The target is a DUF2624 domain-containing protein from Cerasibacillus.

Target sequence: MSEFLMELIKRRIKLITTEEILSYSKQYGFSISRPEAVAIMNYLKTTPIEALQSKKSLISNLEKLTTVATAKKAEKLLNQLIKTYGLDYLFKD

Starting antibody Fv, with VH and VL each numbered sequentially: VH: EVQLVQSGPELKKPGASVKVSCKASGYNISLMPINWVRQAPGQGLEWMGWIRAWVDYTTYADDFKGRFVFSLDTSVSTAYLQISSLKAEDTAVYYCERRGIGSNWGQGTLVTVSS VL: DIQVTQSPSSLSASVGDRVTITCITSTDSNDDLNWYQQKPGKVPKLLISGTDDLQPGVPSRFSGSGSGTDFTLTISSLQPEDVATYYCLQHYKGRFTFGQGTKVEIK

Predicted starting complex, target first:
Amino acid sequence: MSEFLMELIKRRIKLITTEEILSYSKQYGFSISRPEAVAIMNYLKTTPIEALQSKKSLISNLEKLTTVATAKKAEKLLNQLIKTYGLDYLFKD
Amino acid sequence: EVQLVQSGPELKKPGASVKVSCKASGYNISLMPINWVRQAPGQGLEWMGWIRAWVDYTTYADDFKGRFVFSLDTSVSTAYLQISSLKAEDTAVYYCERRGIGSNWGQGTLVTVSS
Amino acid sequence: DIQVTQSPSSLSASVGDRVTITCITSTDSNDDLNWYQQKPGKVPKLLISGTDDLQPGVPSRFSGSGSGTDFTLTISSLQPEDVATYYCLQHYKGRFTFGQGTKVEIK
Repeated sequence: MSEFLMELIKRRIKLITTEEILSYSKQYGFSISRPEAVAIMNYLKTTPIEALQSKKSLISNLEKLTTVATAKKAEKLLNQLIKTYGLDYLFKD
Repeated sequence: EVQLVQSGPELKKPGASVKVSCKASGYNISLMPINWVRQAPGQGLEWMGWIRAWVDYTTYADDFKGRFVFSLDTSVSTAYLQISSLKAEDTAVYYCERRGIGSNWGQGTLVTVSS
Repeated sequence: DIQVTQSPSSLSASVGDRVTITCITSTDSNDDLNWYQQKPGKVPKLLISGTDDLQPGVPSRFSGSGSGTDFTLTISSLQPEDVATYYCLQHYKGRFTFGQGTKVEIK
């Protein structure tokens, strides 16, 4: 069950593009640069899914790849999206 | 502005099929889950299941496994509910609902199944 | 598997009364519990998400509380426009369950 959903998430992440990240950021009200979007894409593609199951880790890395202000705004949105997608039980924290 | 506009009422005979549409506007339909909810006349709300399109994952509530099929056509921003082998007990209003930031419901589609 | 029980099934109260509706769940998770209002002939409307988060445009007389398996919707001073059926909705591991509803009427 959760193993199957995690596999689907892994596959979707491997297909993510810089253009998709820019498009999603605009749709959710973020202002990120193309270099930042490339860095986020590379982070998502090279990070084991188990590490992506930590909200703290996601936000900490987003802060390093962008700004403190962007990471703070994204933390609120991340929590909303996790609830929207029913994914809370997949996260360690 | 987010809107979900559903197809009009249907009158069907037992054994037929119906396909209810739910056209989304004002957001990218593939980014937010679409729920389907049933309400039989004079009864409460029943969650039928949802599509999480971003990960291509559909979940059906136990009572809705089988004759009920959800699908999504992102090219026309439309979600569908298909019900096969219609029974009289399928008579109900069927709602689509976008779960997420804000709550948006379609106006409902009455499906009446009678001989 | 998952059961969500609302009480009472119906109630009749006077304008200005405090109204309390209870939702009890069979799982001991304190996951998302939402409250919905459905006025006669209308589509449902989200009032409260995440147990106690009042949605924009919802009057402040509505509030939610609870934790674990016991959740409450409160209307501090019932108004005529609050005549409706109220539903709770619990999320548990990618599945949702509505309570059976509470019909609220004015005496």

All structures and binding effects described here are computed predictions, not experimental measurements.

## Variant 1

After VH R99M, the binder likely binds more loosely. In the starting design, VH Arg99 in CDR-H3 hydrogen-bonds to the backbone of target Lys83 and rests against Thr84. Methionine's side chain cannot donate that bond, which may matter in this pose. The starting design remains the baseline.

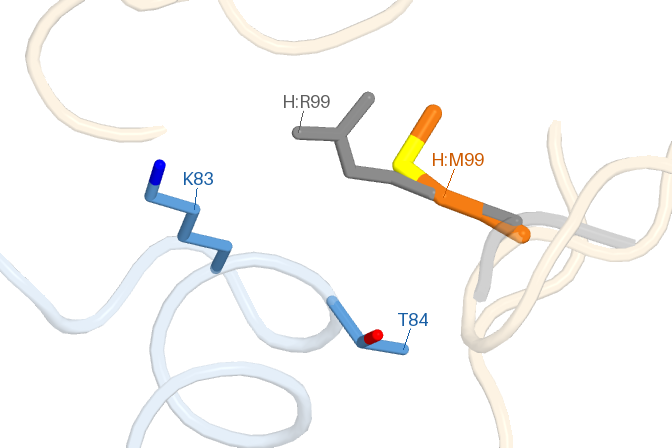
VH R99M overlaid on the baseline pose, with the old side chain gray, the new one orange and target Lys83 and Thr84 blue. These views use one predicted model apiece and draw its polar contacts as dashes; the discussion ignores those that don't recur across predictions.

## Variant 2

For VH S30P + W54Y + Y57N + VL D31E, predicted affinity is down. In the baseline's CDR-H2, Trp54 lies against target Arg12, Tyr24 and Tyr85, hydrogen-bonding to the first two, while VH Tyr57 covers target Phe4, Leu5 and Leu8. Shrinking both residues plausibly costs packing, though no swap is isolated. The other two positions start with little or no contact.

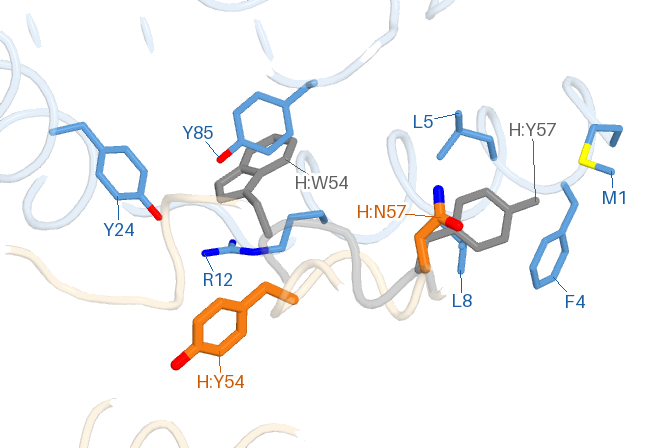
VH W54Y + Y57N on the baseline pose, near target Phe4, Leu8, Arg12 and Tyr24.

## Variant 3

My read on VH L31D + R99G + VL D32Q + G94F is a predicted loss in affinity. VH Leu31 in CDR-H1 sits among target Tyr24, Gln27 and Tyr28, where a charged aspartate may be costly to bury. Glycine also removes the VH Arg99 side chain, so the cause is unresolved. Both original VL residues only graze the target.

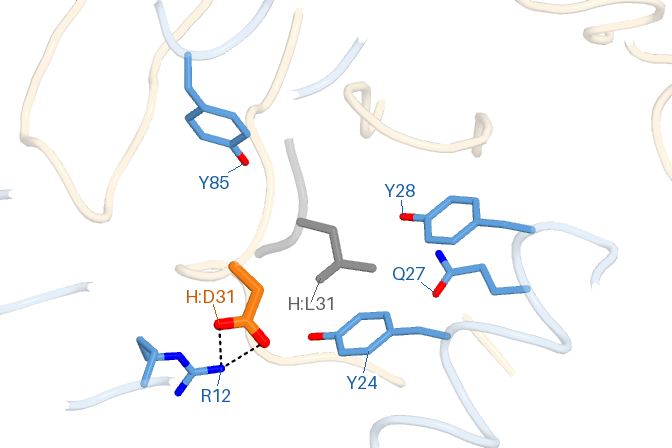
VH L31D beside target Tyr24, Gln27, Tyr28 and Tyr85.

## Variant 4

The sequence containing VH Y27F is predicted to bind more loosely. VH Tyr27 in CDR-H1 only brushes target Gln27, and phenylalanine removes just its hydroxyl. So faint a contact does not explain the loss.

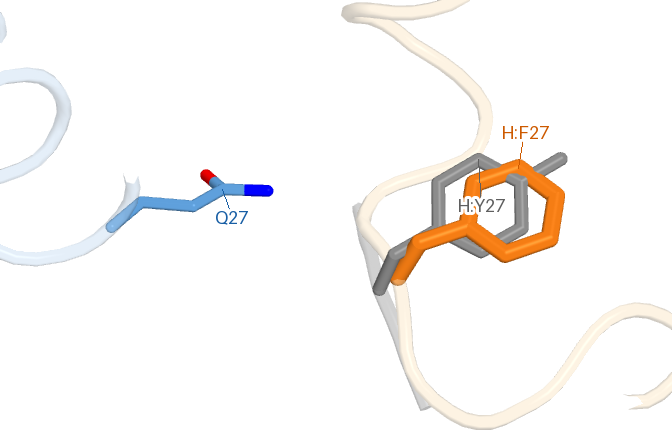
VH Y27F on the baseline pose, next to target Gln27.

## Variant 5

Summed up in a word, the prediction for VH L31Q + R99F is worse. Glutamine puts a polar amide where leucine meets target Tyr24 and Tyr28, and phenylalanine cannot reproduce arginine's bond to the target Lys83 backbone. Either could hurt, but the variant cannot be placed reliably enough to read its contacts.

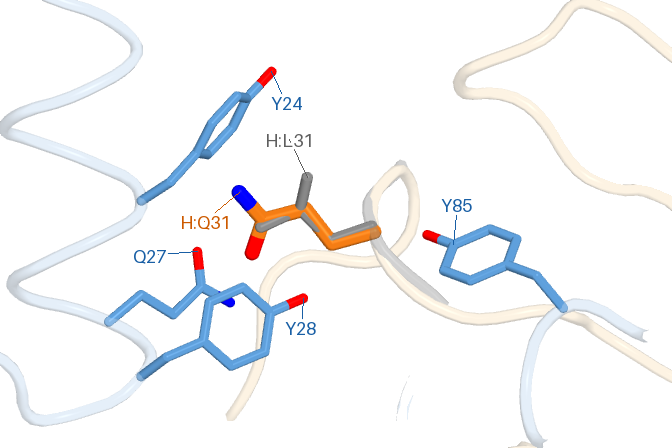
VH L31Q on the baseline pose, with target Tyr24, Gln27 and Tyr28.

## Variant 6

After VH L31R + R52A + R99Q + G100S, the computed affinity is lower. VH Arg52 and Arg99 bond to the target backbone at Tyr85 and Lys83, respectively, and both are replaced. VH position 31 also gains a charge beside the target's tyrosines, and VH Gly100, skimming target Thr84, gains a side chain. These effects cannot be separated.

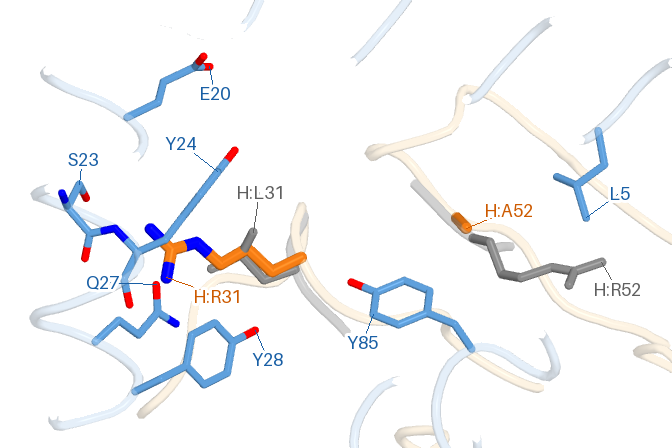
VH L31R + R52A on the baseline pose, near target Tyr24, Tyr28 and Tyr85.

## Variant 7

After VH L31M + R99M + VL D31Y + D32N, the binder is expected to bind more loosely. Methionine keeps VH position 31 hydrophobic, and of the two CDR-L1 aspartates only Asp32 reaches the target, faintly, at Lys83. VH R99M, already unfavorable alone on this baseline, could account for the result.

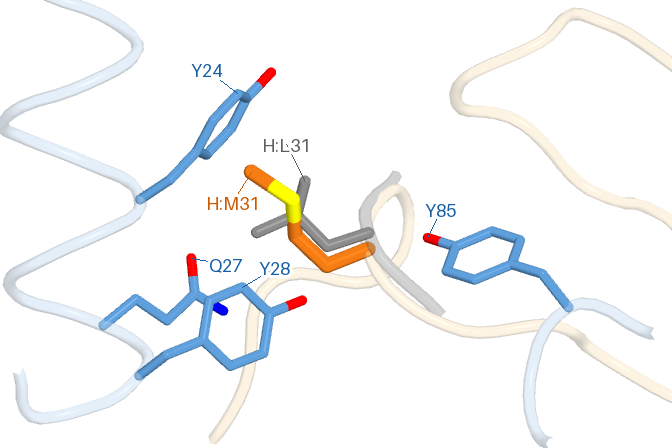
VH L31M on the baseline pose, among target Tyr24, Gln27 and Tyr28.

## Variant 8

For VH Y57F + VL K93R, predicted affinity is down. Phenylalanine keeps the ring that meets target Phe4, Leu5 and Leu8, and arginine keeps the charge of the CDR-L3 lysine lying against target Tyr89. The missing hydroxyl or bulkier charged group may matter, but the contacts give no clear reason.

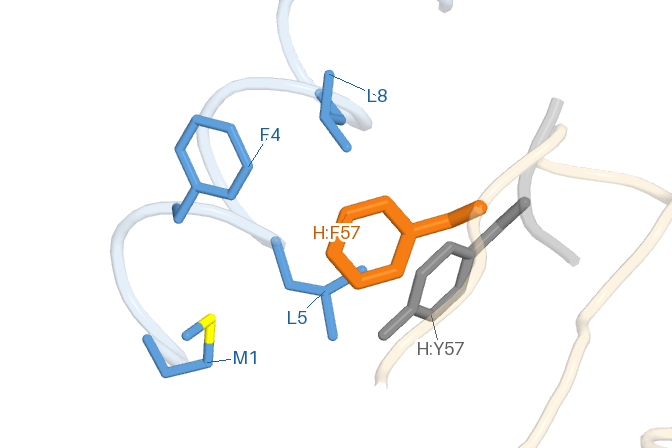
VH Y57F beside target Met1, Phe4, Leu5 and Leu8.

## Variant 9

My read on VH I101V is a predicted gain in affinity. Ile101 in CDR-H3 only grazes target Leu77, Gln80 and Thr84, whereas valine settles against target Tyr28. VH Met32 also picks up target Gln27. Losing one carbon may let the loop seat better against this helix. This variant becomes the baseline.

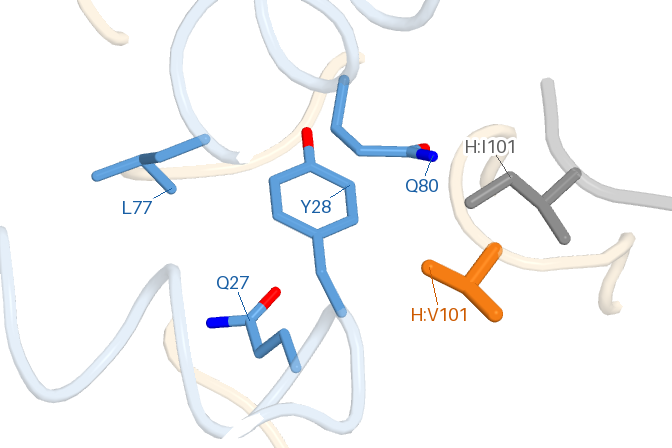
VH I101V with target Gln27, Tyr28, Leu77 and Gln80.

## Variant 10

The sequence containing VL K93F is predicted to bind far more loosely. VL Lys93 lies against target Tyr89, and with phenylalanine no dependable pose emerges. A slender, flexible chain may fit here in a way a rigid ring cannot, even with an aromatic neighbor.

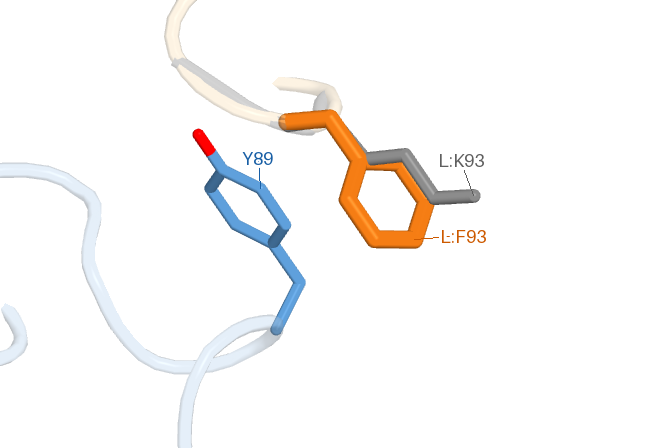
VL K93F on the baseline pose, beside target Tyr89.

## Variant 11

In a word, the prediction for VH R52F is neutral. Arginine's packing and hydrogen bond at target Tyr85 disappear, and phenylalanine meets target Leu5 in a different binding pose. The hydrophobic contact may roughly offset the loss. The baseline is unchanged.

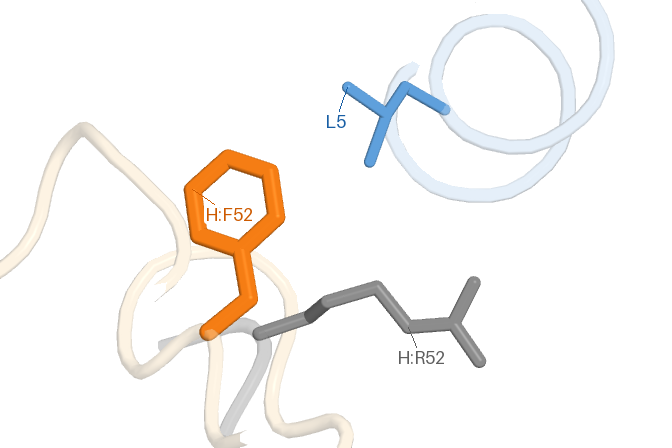
VH R52F near target Leu5, with the old binder laid onto the new pose.

## Variant 12

After VH L31Y, the modelled affinity is lower. In this baseline, VH Leu31 contacts target Tyr24 and bonds through its backbone to Tyr85, whereas the new tyrosine only brushes Tyr85. The pose shifts: VL Asp32 gains packing with target Lys83, but VH Met32 loses its contacts with target Gln27 and Tyr85. The ring may be too bulky here.

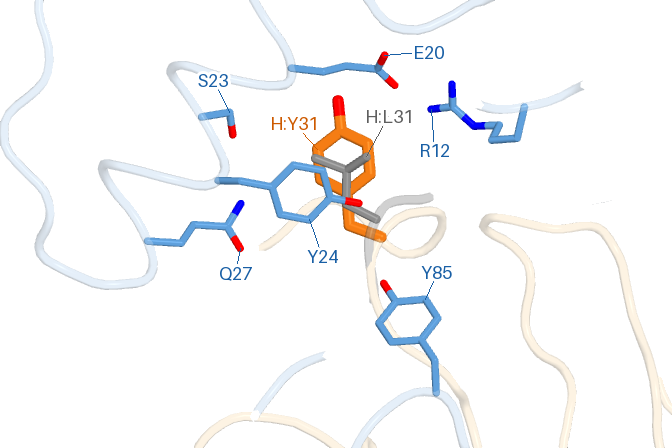
VH L31Y with target Tyr24, Gln27 and Tyr85.

## Variant 13

After VH N28H + L31N + Y57W + V101Y, the binder is expected to bind far more loosely. Larger rings replace VH Val101, against target Tyr28, and VH Tyr57, against target Phe4, Leu5 and Leu8. VH position 31 turns polar, while VH Asn28 has little contact to lose. Crowding is plausible, but no single swap can be blamed.

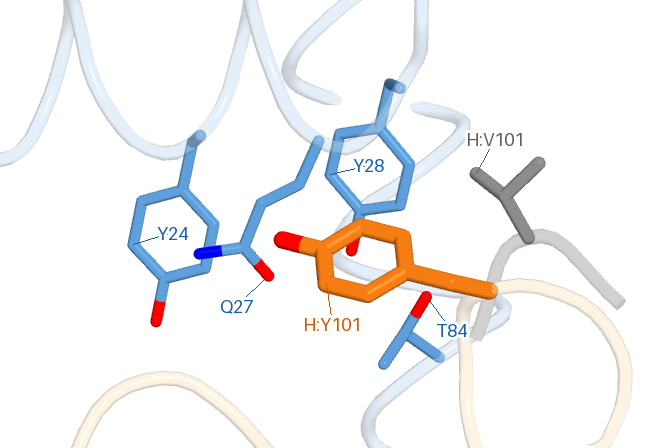
VH V101Y on the baseline pose, near target Tyr24, Tyr28 and Thr84.

## Variant 14

For VL H91I, predicted affinity is sharply down. His91 in CDR-L3 rests against target Gly86, and the variant has no reliable pose. With the surrounding residues unchanged, branched isoleucine may fit that stretch of backbone less well than a flat ring.

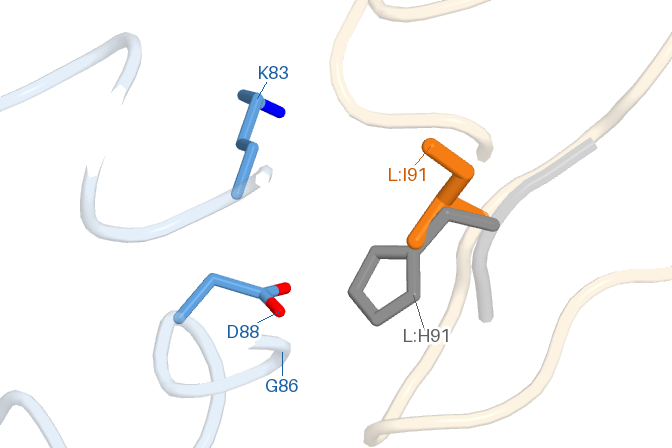
VL H91I beside target Lys83, Gly86 and Asp88.

## Variant 15

My read on VH L31P + R52F + R99M + VL H91I is a predicted gain in affinity. The pose shifts, with VH Pro31 against target Tyr24, VH Met99 against target Thr84, and VL Ile91 against target Thr84 and Tyr85. VH Phe52 has no stable contact.

VH Met32 trades target Gln27 for Leu81. Backbone bonding to target Tyr85 passes from VH positions 31 and 32 to Pro33, and the VL Asn30 backbone bonds to target Lys83.

Alone, R99M and H91I are unfavorable and R52F is neutral, so the shifted pose may be what accommodates them. Proline is never tested separately and cannot take the credit. All four swaps enter the baseline.

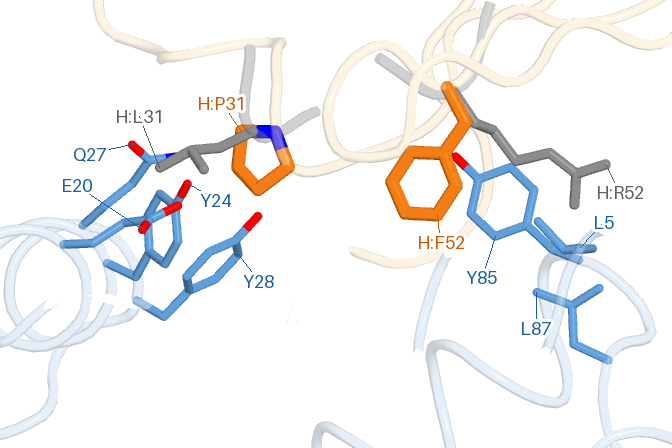
VH L31P + R52F with target Leu5, Tyr24, Tyr28 and Tyr85.

## Variant 16

The sequence containing VH P31R + P33A + G100R + VL N30F is predicted to bind far more loosely. It removes two prolines that contact target Tyr24 and Tyr85 and may hold CDR-H1 in shape. It also adds bulk at VH Gly100, near target Thr84, and at VL Asn30, whose backbone bonds to target Lys83. Any of these could contribute.

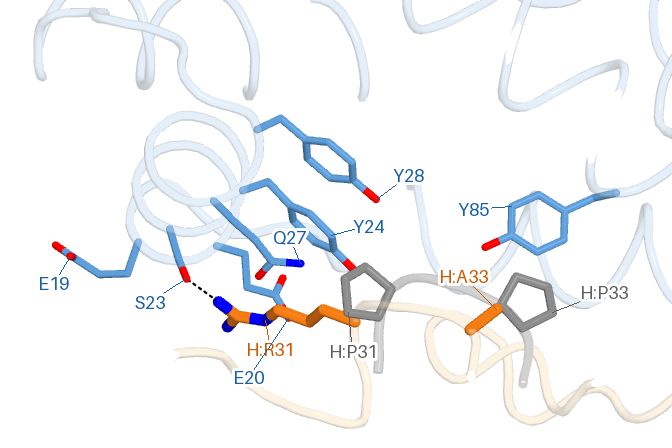
VH P31R + P33A near target Tyr24, Tyr28 and Tyr85.

## Variant 17

My one-word summary of the prediction for VH M99Q is neutral. Glutamine, similar in length to methionine, keeps the contact with target Thr84 and adds packing and a backbone hydrogen bond to Tyr85. VH Trp54 loses a bond to target Glu20, perhaps cancelling the benefit. The baseline keeps methionine.

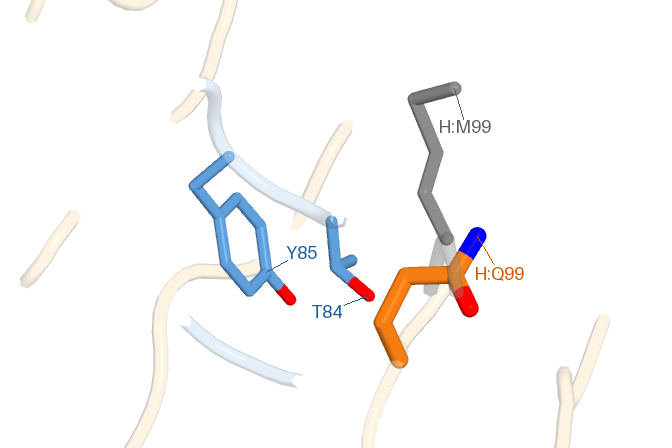
VH M99Q beside target Thr84 and Tyr85.

## Variant 18

After VH M32E + G102D, the predicted affinity is much higher. Where VH Met32 touches target Leu81, glutamate lies against target Tyr28 and hydrogen-bonds to it, as suits a carboxylate near a tyrosine hydroxyl. VH Val101 regains target Tyr28 and bonds through its backbone to Gln80, and VH Trp50 gains packing with target Tyr85. Two backbone bonds are lost, from VH Pro33 to target Tyr85 and from VL Gly94 to target Gly86.

Glu32 offers the more visible explanation, but VH Asp102, with no lasting target contact, could help by shaping CDR-H3. Both swaps are kept.

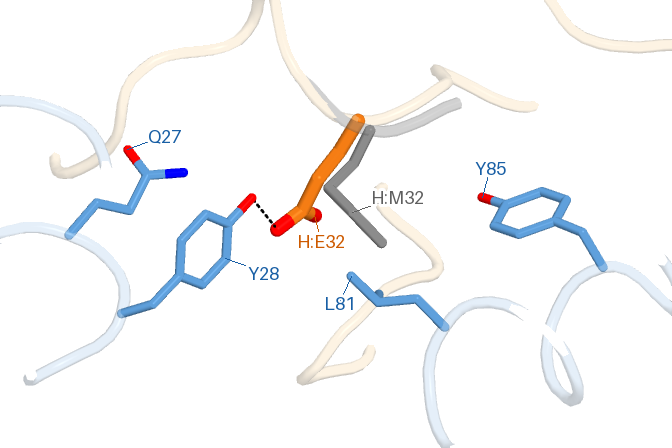
VH M32E with target Gln27, Tyr28, Leu81 and Tyr85.

## Final design

Variant 18 is the best overall, predicted to bind far better than the start and with a confidently modelled interface. It carries VH L31P + M32E + R52F + R99M + I101V + G102D + VL H91I.

Final sequence: VH: EVQLVQSGPELKKPGASVKVSCKASGYNISPEPINWVRQAPGQGLEWMGWIFAWVDYTTYADDFKGRFVFSLDTSVSTAYLQISSLKAEDTAVYYCERMGVDSNWGQGTLVTVSS VL: DIQVTQSPSSLSASVGDRVTITCITSTDSNDDLNWYQQKPGKVPKLLISGTDDLQPGVPSRFSGSGSGTDFTLTISSLQPEDVATYYCLQIYKGRFTFGQGTKVEIK

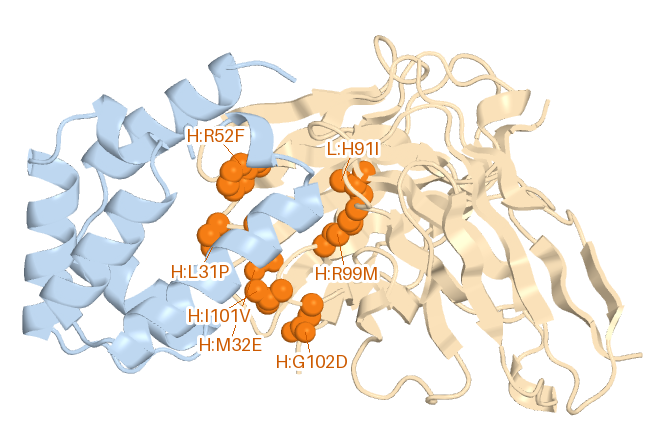
The final complex, with the target pale blue, the binder pale orange and side chains that differ from the start as orange spheres.

## What this target wants

Along target Tyr24 to Tyr28, the predictions favor compact nonpolar residues at VH 31 and 101, here proline and valine. They also favor a hydrogen-bond acceptor for Tyr28, VH Glu32, tested only together with VH Asp102.

Around target Thr84 and Tyr85, they favor a largely hydrophobic enclosure of VH Pro33, Trp50 and Met99 with VL Ile91 and Phe96, supported by backbone hydrogen bonds. Glutamine appears tolerable at VH 99. Nearby, VL Lys93 is preferred against target Tyr89.

CDR-H2 supplies the other broad surface: VH Trp54 meets target Arg12 and Tyr24, while VH Phe52, Val55 and Tyr57 cover the target's hydrophobic patch at Phe4, Leu5, Leu8 and Ile9.

The predictions disfavor tyrosine at VH 31 and phenylalanine at VH 27 or VL 93. Polar residues at VH 31 and replacements of VH Trp54 or Tyr57 also fare poorly, though only combinations test them. VH Met99 and VL Ile91 are each disfavored as lone swaps, and favored only as a set with VH Pro31 and Phe52.